Student: The target is inositol-1-monophosphatase from Nitrososphaeria: MSVLEILKECAMNVYNNTKDIIGTAEGREKFEIGAGGDVSTKIDLIAEKSVFDTLKKNAFVPNVVGEECGLVKGKDAGLIVMDGVDGTTNANCGLPFYCCSLAYSPDTNLTSVTDSVVFNLVSGDIFYASNSKGSFMNDKRLSVVKNHPLTISDMVIGLNISGLSKEHFNAISDLISSVSHIRHLGANALELCYFARGSIDAYIDIRNKIRSIDMAACYLIAKEAGGLIFDTNGRELNCQLSIDTRMSFIAVSSNEVYNWIKNFINS

The starting nanobody is: EVQLVESGGGLVQPGGSLRLSCVGSGRSLSDFLLGWYRQAPGQEPEFLARIYLDGYTKYADSVKGRFTISRDLAKSTVYLQMDYLKPEDTAVYYCNALDIMEISQAWGQGTQVTVSS

Predicted complex (target, then binder):
Amino acid sequence: MSVLEILKECAMNVYNNTKDIIGTAEGREKFEIGAGGDVSTKIDLIAEKSVFDTLKKNAFVPNVVGEECGLVKGKDAGLIVMDGVDGTTNANCGLPFYCCSLAYSPDTNLTSVTDSVVFNLVSGDIFYASNSKGSFMNDKRLSVVKNHPLTISDMVIGLNISGLSKEHFNAISDLISSVSHIRHLGANALELCYFARGSIDAYIDIRNKIRSIDMAACYLIAKEAGGLIFDTNGRELNCQLSIDTRMSFIAVSSNEVYNWIKNFINS
Amino acid sequence: EVQLVESGGGLVQPGGSLRLSCVGSGRSLSDFLLGWYRQAPGQEPEFLARIYLDGYTKYADSVKGRFTISRDLAKSTVYLQMDYLKPEDTAVYYCNALDIMEISQAWGQGTQVTVSS
């Protein structure tokens, strides 16, 4: 099987093994004592176990980095970057927007990711891409918005502002006041997939809090749909795929949209 | 099955230091995410530190810069070095071993740390 097909099987197994317990007391069961930010829940562990079991069944065991497991060395080349459940707060609150996010890269650079899957754990929709092969949702090719928005007020803009500092709020307050259609949906990887589908025109997070597990899969999916993803300095987004990586980004459908958005960001 | 035994607790003055040890038996500690937790009377348990399979470490904000987790896999031991201790650090301290692959965990019985002038 190809790497992409193995990742798809991993995501399908996460879905099948978690669907009946997400949103239940069993799925929220804490596996360790303590209230620190690193307490694992049963759902998170089942998701990661599902990935590991699938990799073993396919005799393909590269290095894996994930939120619960950290870095686990494998026998095969390359790295899998996983977030077994992205949007856990939504899942726990009963908001229907959360996913499984899986990426494969031959090295540790975000720009080197070659295969990606984001699986909508609510709808069962599967987003995927391979390098230079385009990106798809349920085998339908994705493209970012082909028609240019008439004005910034016509745009639908995704923003992630959870835990935003006063300094960062001041940096984007003009943007917030200038657009009519803001979405904050609570699952980064899935939001960028809908950007790649053309459902939103831009997605912005300037908090410097996005982790490699949040970005690795959806980065390739968005890029293969024609999306442009910049850091806050206007350079193409890149980073190391490590557990410590934190980033900000501006994802847009065109350079023209980028220029409109950057005029409202005071950094 | 892995069994864990903590030691090294005791009475210490504010500003002092202690080193806790947790000895594992039954299985290699190399297979586990290893952590330290504490619980004061009438309080919820609190995560302190974790060391991952590759040696990466993570700390709760309340102890970052004061506490250090480490391990010696040859001795089947995980450590918590606690410096600049404060009265609010008074608690029973527990070590934990989490097996991601079996979705199972083990706890020690705890060791008392008391910080008092």

Where does it sit?

Tutor: Against the target's F31–G37 stretch, a helix bearing L45, I46, K49 and F52, the region from E68 to V72, and a loop with I243 and D244. Nanobody numbering is sequential along the chain. All structures and binding effects here are computed, not measured. Each trial is compared with the parent sequence, the best design so far.

Student: What does I100Y do in CDR3?

Tutor: Predicted binding is greatly reduced. I100 rests against target E68 and C69, whereas the variant cannot be placed reliably. The ring may be too bulky.

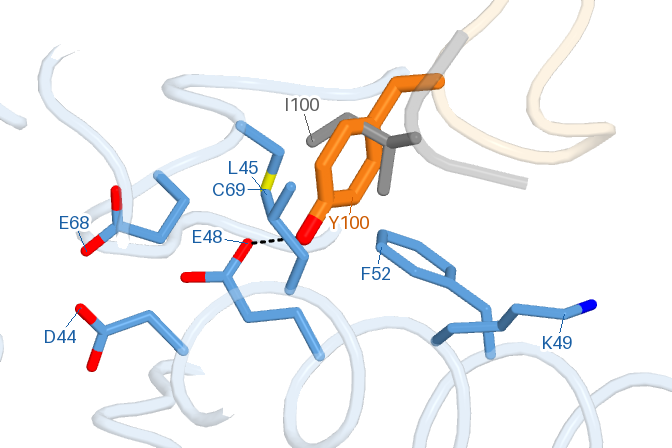
I100Y near target L45, E68 and C69, with the old side chain gray, the new one orange and target residues blue. The close-ups each come from a single predicted structure, whose polar contacts are dashed; the text follows the consensus of the predictions, so the two can differ.

Student: And L33T+L53F, in CDR1 and CDR2?

Tutor: The pair ranks worse. L33 only grazes target E68 and C69, as L53 does target L71 and V72. The variant's placement is uncertain, and neither substitution can be blamed individually.

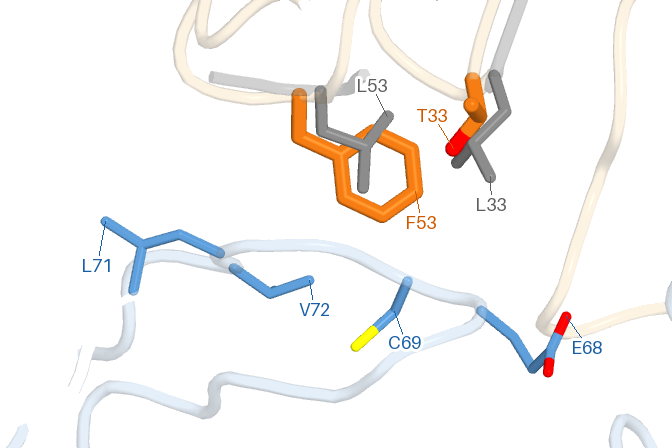
L33T+L53F with target E68, C69, L71 and V72.

Student: What about L53Y?

Tutor: Predicted affinity is higher. Where leucine hardly reaches the surface, tyrosine lies against target C69 and V72, so its longer, flat side chain probably fills a nonpolar gap. This becomes the parent sequence.

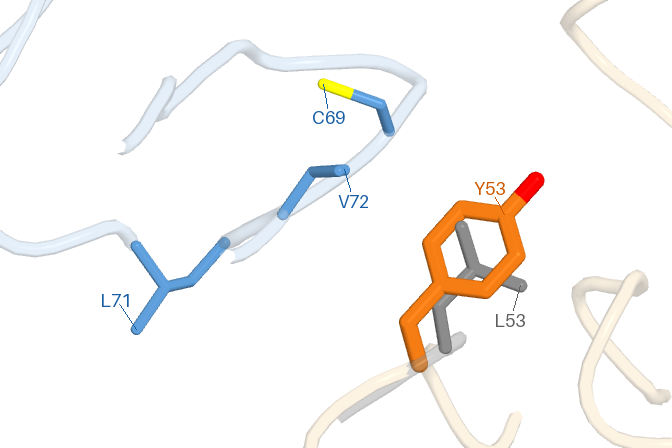
L53Y with target C69, L71 and V72.

Student: How does L33I fare?

Tutor: Predicted binding is essentially unchanged. Isoleucine turns a glancing contact with target C69 into a firmer one, and binder R50 gains a salt bridge to target D38. Neither brings a clear benefit, so L33 stays.

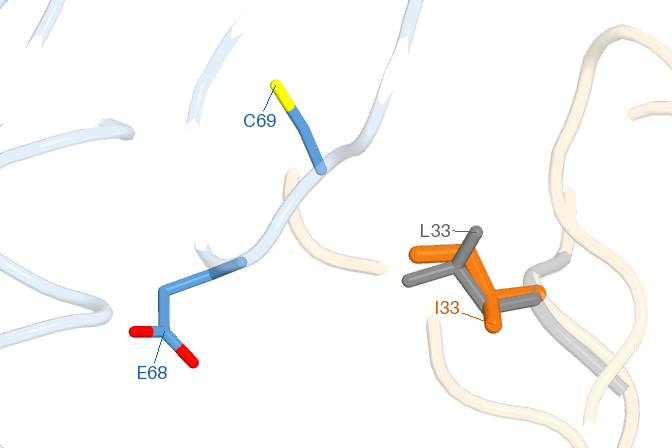
L33I with target E68 and C69.

Student: And T57A, in CDR2?

Tutor: It ranks about the same and is not kept. Neither side chain makes lasting contact with the target, which probably explains the indifference.

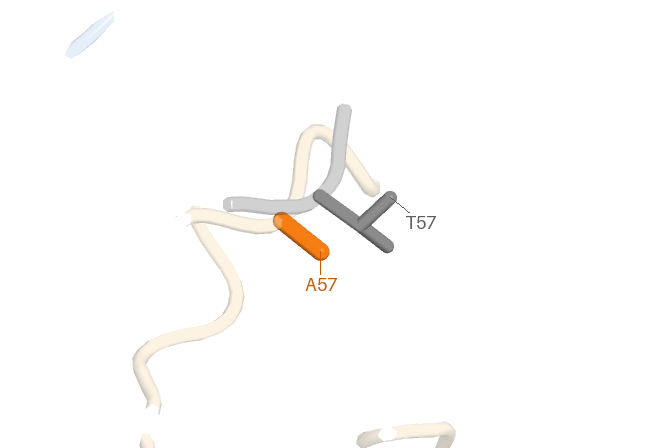
T57A, with no target residue close enough to draw.

Student: What happens with Y56E?

Tutor: The variant is a poorer predicted binder. Tyrosine leans on target I243 and D244, while glutamate holds neither. Losing the ring and bringing a negative charge near D244 could both contribute.

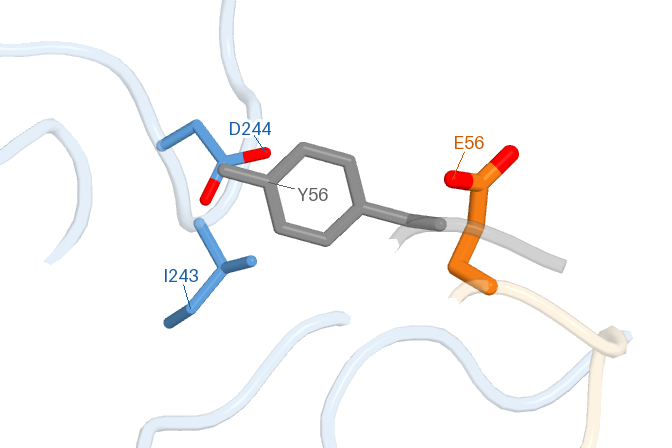
Y56E with target I243 and D244.

Student: What about Y52Q, also in CDR2?

Tutor: Predicted affinity is lower. Tyrosine contacts target C69, G70 and I243. Glutamine keeps C69 and G70 and hydrogen-bonds to the backbone of target E67 and E68, while binder D54 bonds to the backbone of target L71. But the I243 contact goes, and binder I103 leaves target L45. The new hydrogen bonds apparently cannot repay the lost packing.

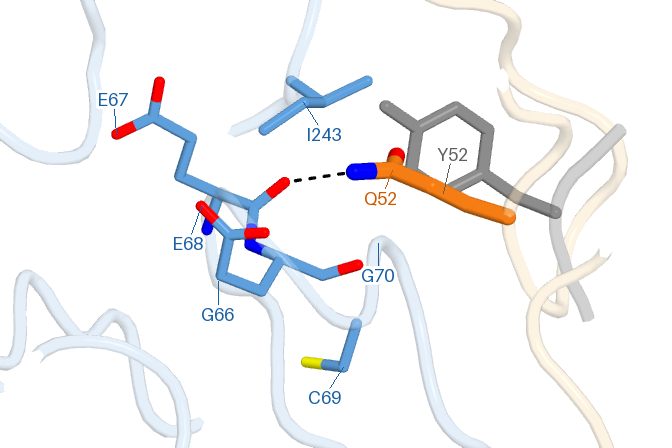
Y52Q with target E67, E68, C69, G70 and I243.

Student: And Y56K+I100A?

Tutor: By the model, this is less likely to bind. Lysine forms a salt bridge with target D244 but gives up I243. Alanine only brushes target L45 and K49, where the parent's isoleucine nestles against L45, E68 and C69. Binder P45, M101 and W107 gain contacts, yet either substitution could account for the net loss.

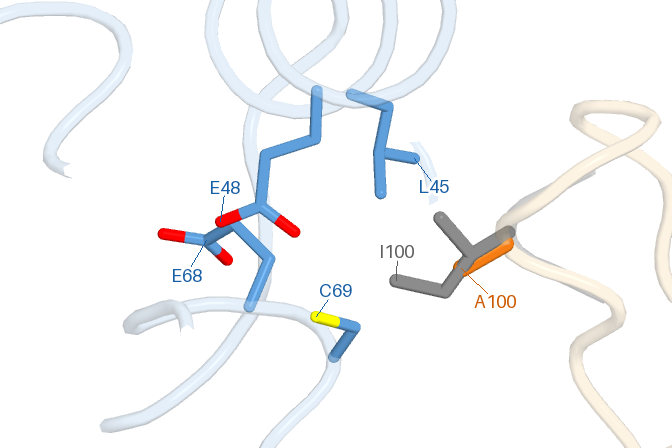
I100A with target L45, E48, E68 and C69.

Student: What does D54Y do in CDR2?

Tutor: It ranks far worse. Aspartate sits against target L71, and the variant has no dependable pose. A large ring might crowd the site or disturb the binder's loop, but the contacts cannot say.

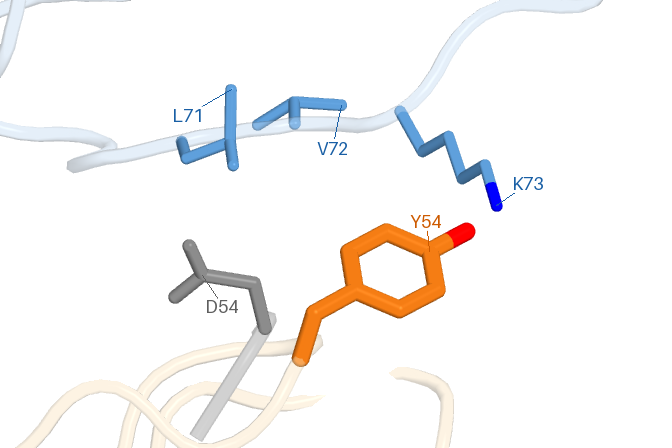
D54Y with target L71, V72 and K73.

Student: How about Y52R+E102P?

Tutor: Predicted binding is sharply reduced. The pair replaces the ring touching target C69, G70 and I243, and a CDR3 glutamate that skims target K49. Arginine may fit badly, or proline may distort the loop; with no trustworthy pose, the cause stays open.

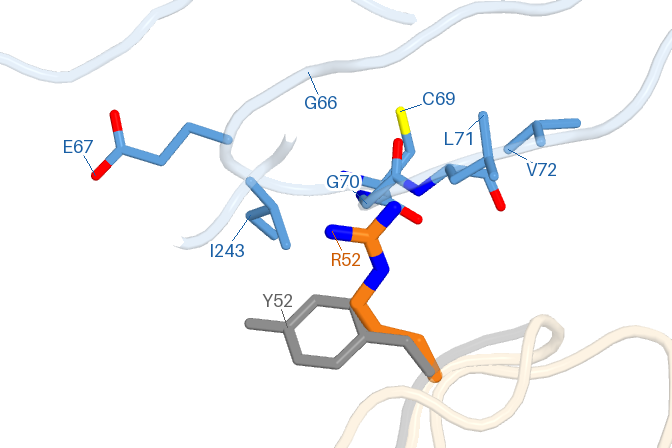
Y52R laid onto the parent's pose, with target E67, C69, G70 and I243.

Student: And I100L?

Tutor: Predicted affinity is much lower. Leucine retains target C69 but loses L45 and E68. It matches isoleucine in size and branches at a different carbon, so shape seems to matter here, which also fits the tyrosine result.

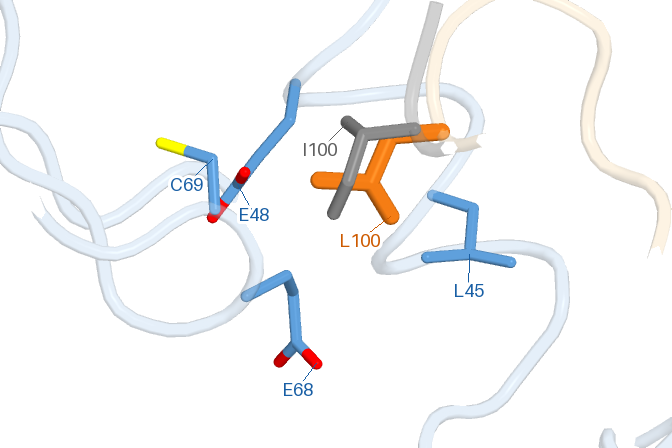
I100L with target L45, E48, E68 and C69.

Student: What about I103T, in CDR3?

Tutor: That makes a far poorer predicted binder. Isoleucine covers target L45, I46 and K49, while threonine misses I46. A shorter side chain bearing a hydroxyl probably suits this largely hydrophobic helix face badly.

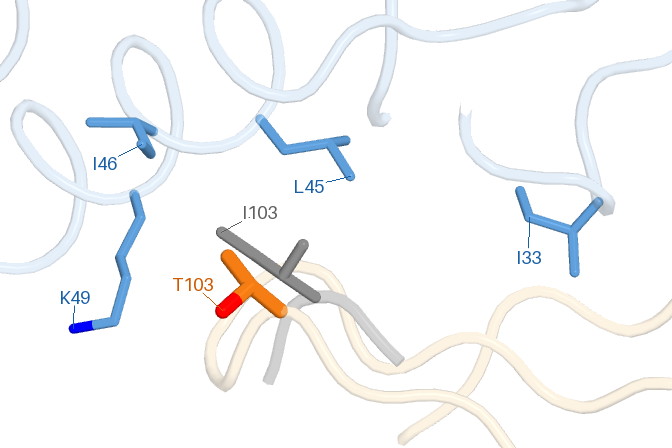
I103T with target I33, L45, I46 and K49.

Student: And Y56R?

Tutor: It ranks worse. Arginine keeps tyrosine's contact with target I243 and forms a salt bridge with D244, but the pose moves and binder Y52 loses target C69 and G70. Every replacement tried at 56 is charged, and none of those variants matches the parent, suggesting that the ring's fit matters more than charge pairing.

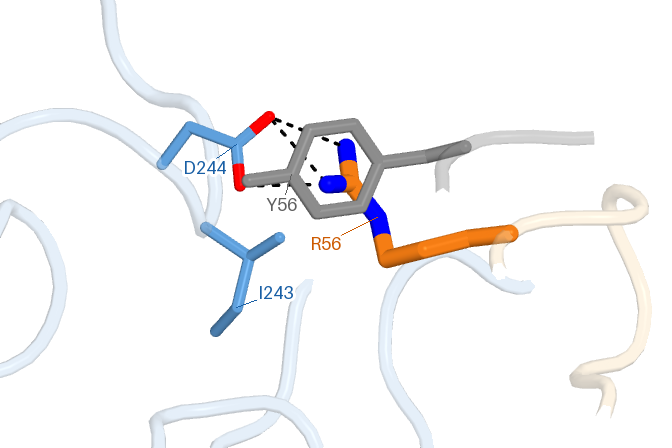
Y56R with target I243 and D244.

Student: What does L33T+Y52F do?

Tutor: Predicted binding is improved, and both substitutions are carried forward. The nanobody settles differently. Its F52 meets target G34 and A35 instead of C69, G70 and I243, while T33 gives up leucine's faint contacts. Binder F47 gains target I33, and binder R50 gains target E32 and I33. Closer packing along that stretch may explain the gain, but neither substitution appears alone, so neither can take the credit.

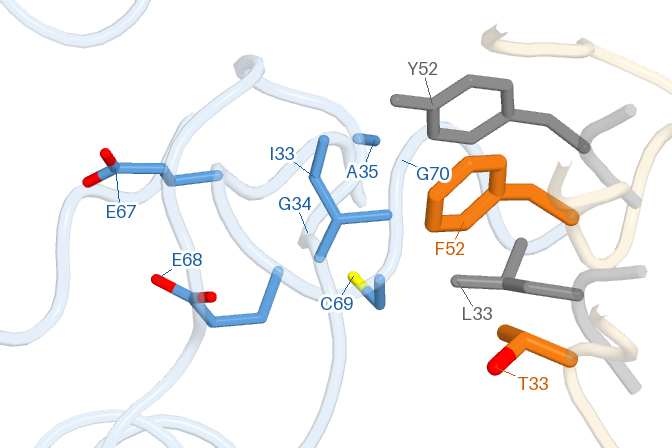
L33T+Y52F with target I33, G34, A35, E68, C69 and G70.

Student: Which design is best overall?

Tutor: The one carrying L33T+Y52F+L53Y, which ranks far better than the start and has a confidently predicted interface: EVQLVESGGGLVQPGGSLRLSCVGSGRSLSDFTLGWYRQAPGQEPEFLARIFYDGYTKYADSVKGRFTISRDLAKSTVYLQMDYLKPEDTAVYYCNALDIMEISQAWGQGTQVTVSS

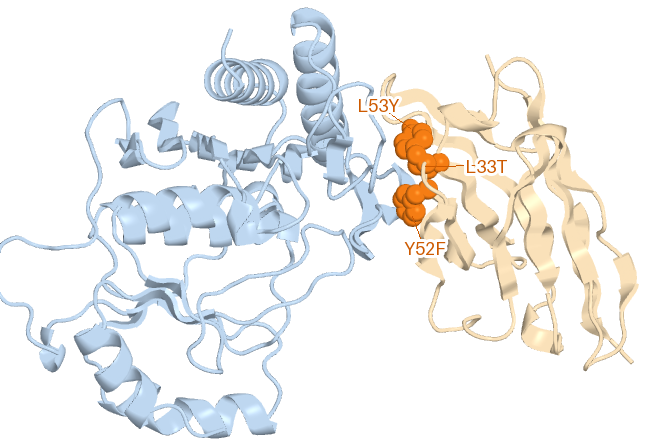
The final complex, with the target pale blue, the binder pale orange and side chains that differ from the start as orange spheres.

Student: What does this target want from a binder?

Tutor: The predictions favor closely fitted hydrophobic and aromatic side chains. In CDR3, they favor isoleucine at 100 against target L45, E68 and C69, and at 103 against target F31, L45, I46 and K49.

In CDR2, they favor tyrosine at 53 over target C69 and V72, and the small aspartate at 54 beside target L71. Position 56 does best with tyrosine, which lies against target A35, I243 and D244 and hydrogen-bonds to D244. Position 52 prefers a ring, with phenylalanine over target G34 and A35 when paired with binder T33. Binder Y37, F47 and R50 cover target E32 and I33, though their importance is untested, while binder positions 33 and 57 seem more tolerant.

The predictions argue against reshaping I100, making 103 smaller and polar, putting a bulky ring at 54, and trading the rings at 52 or 56 for polar or charged side chains, even when these add hydrogen bonds or a salt bridge.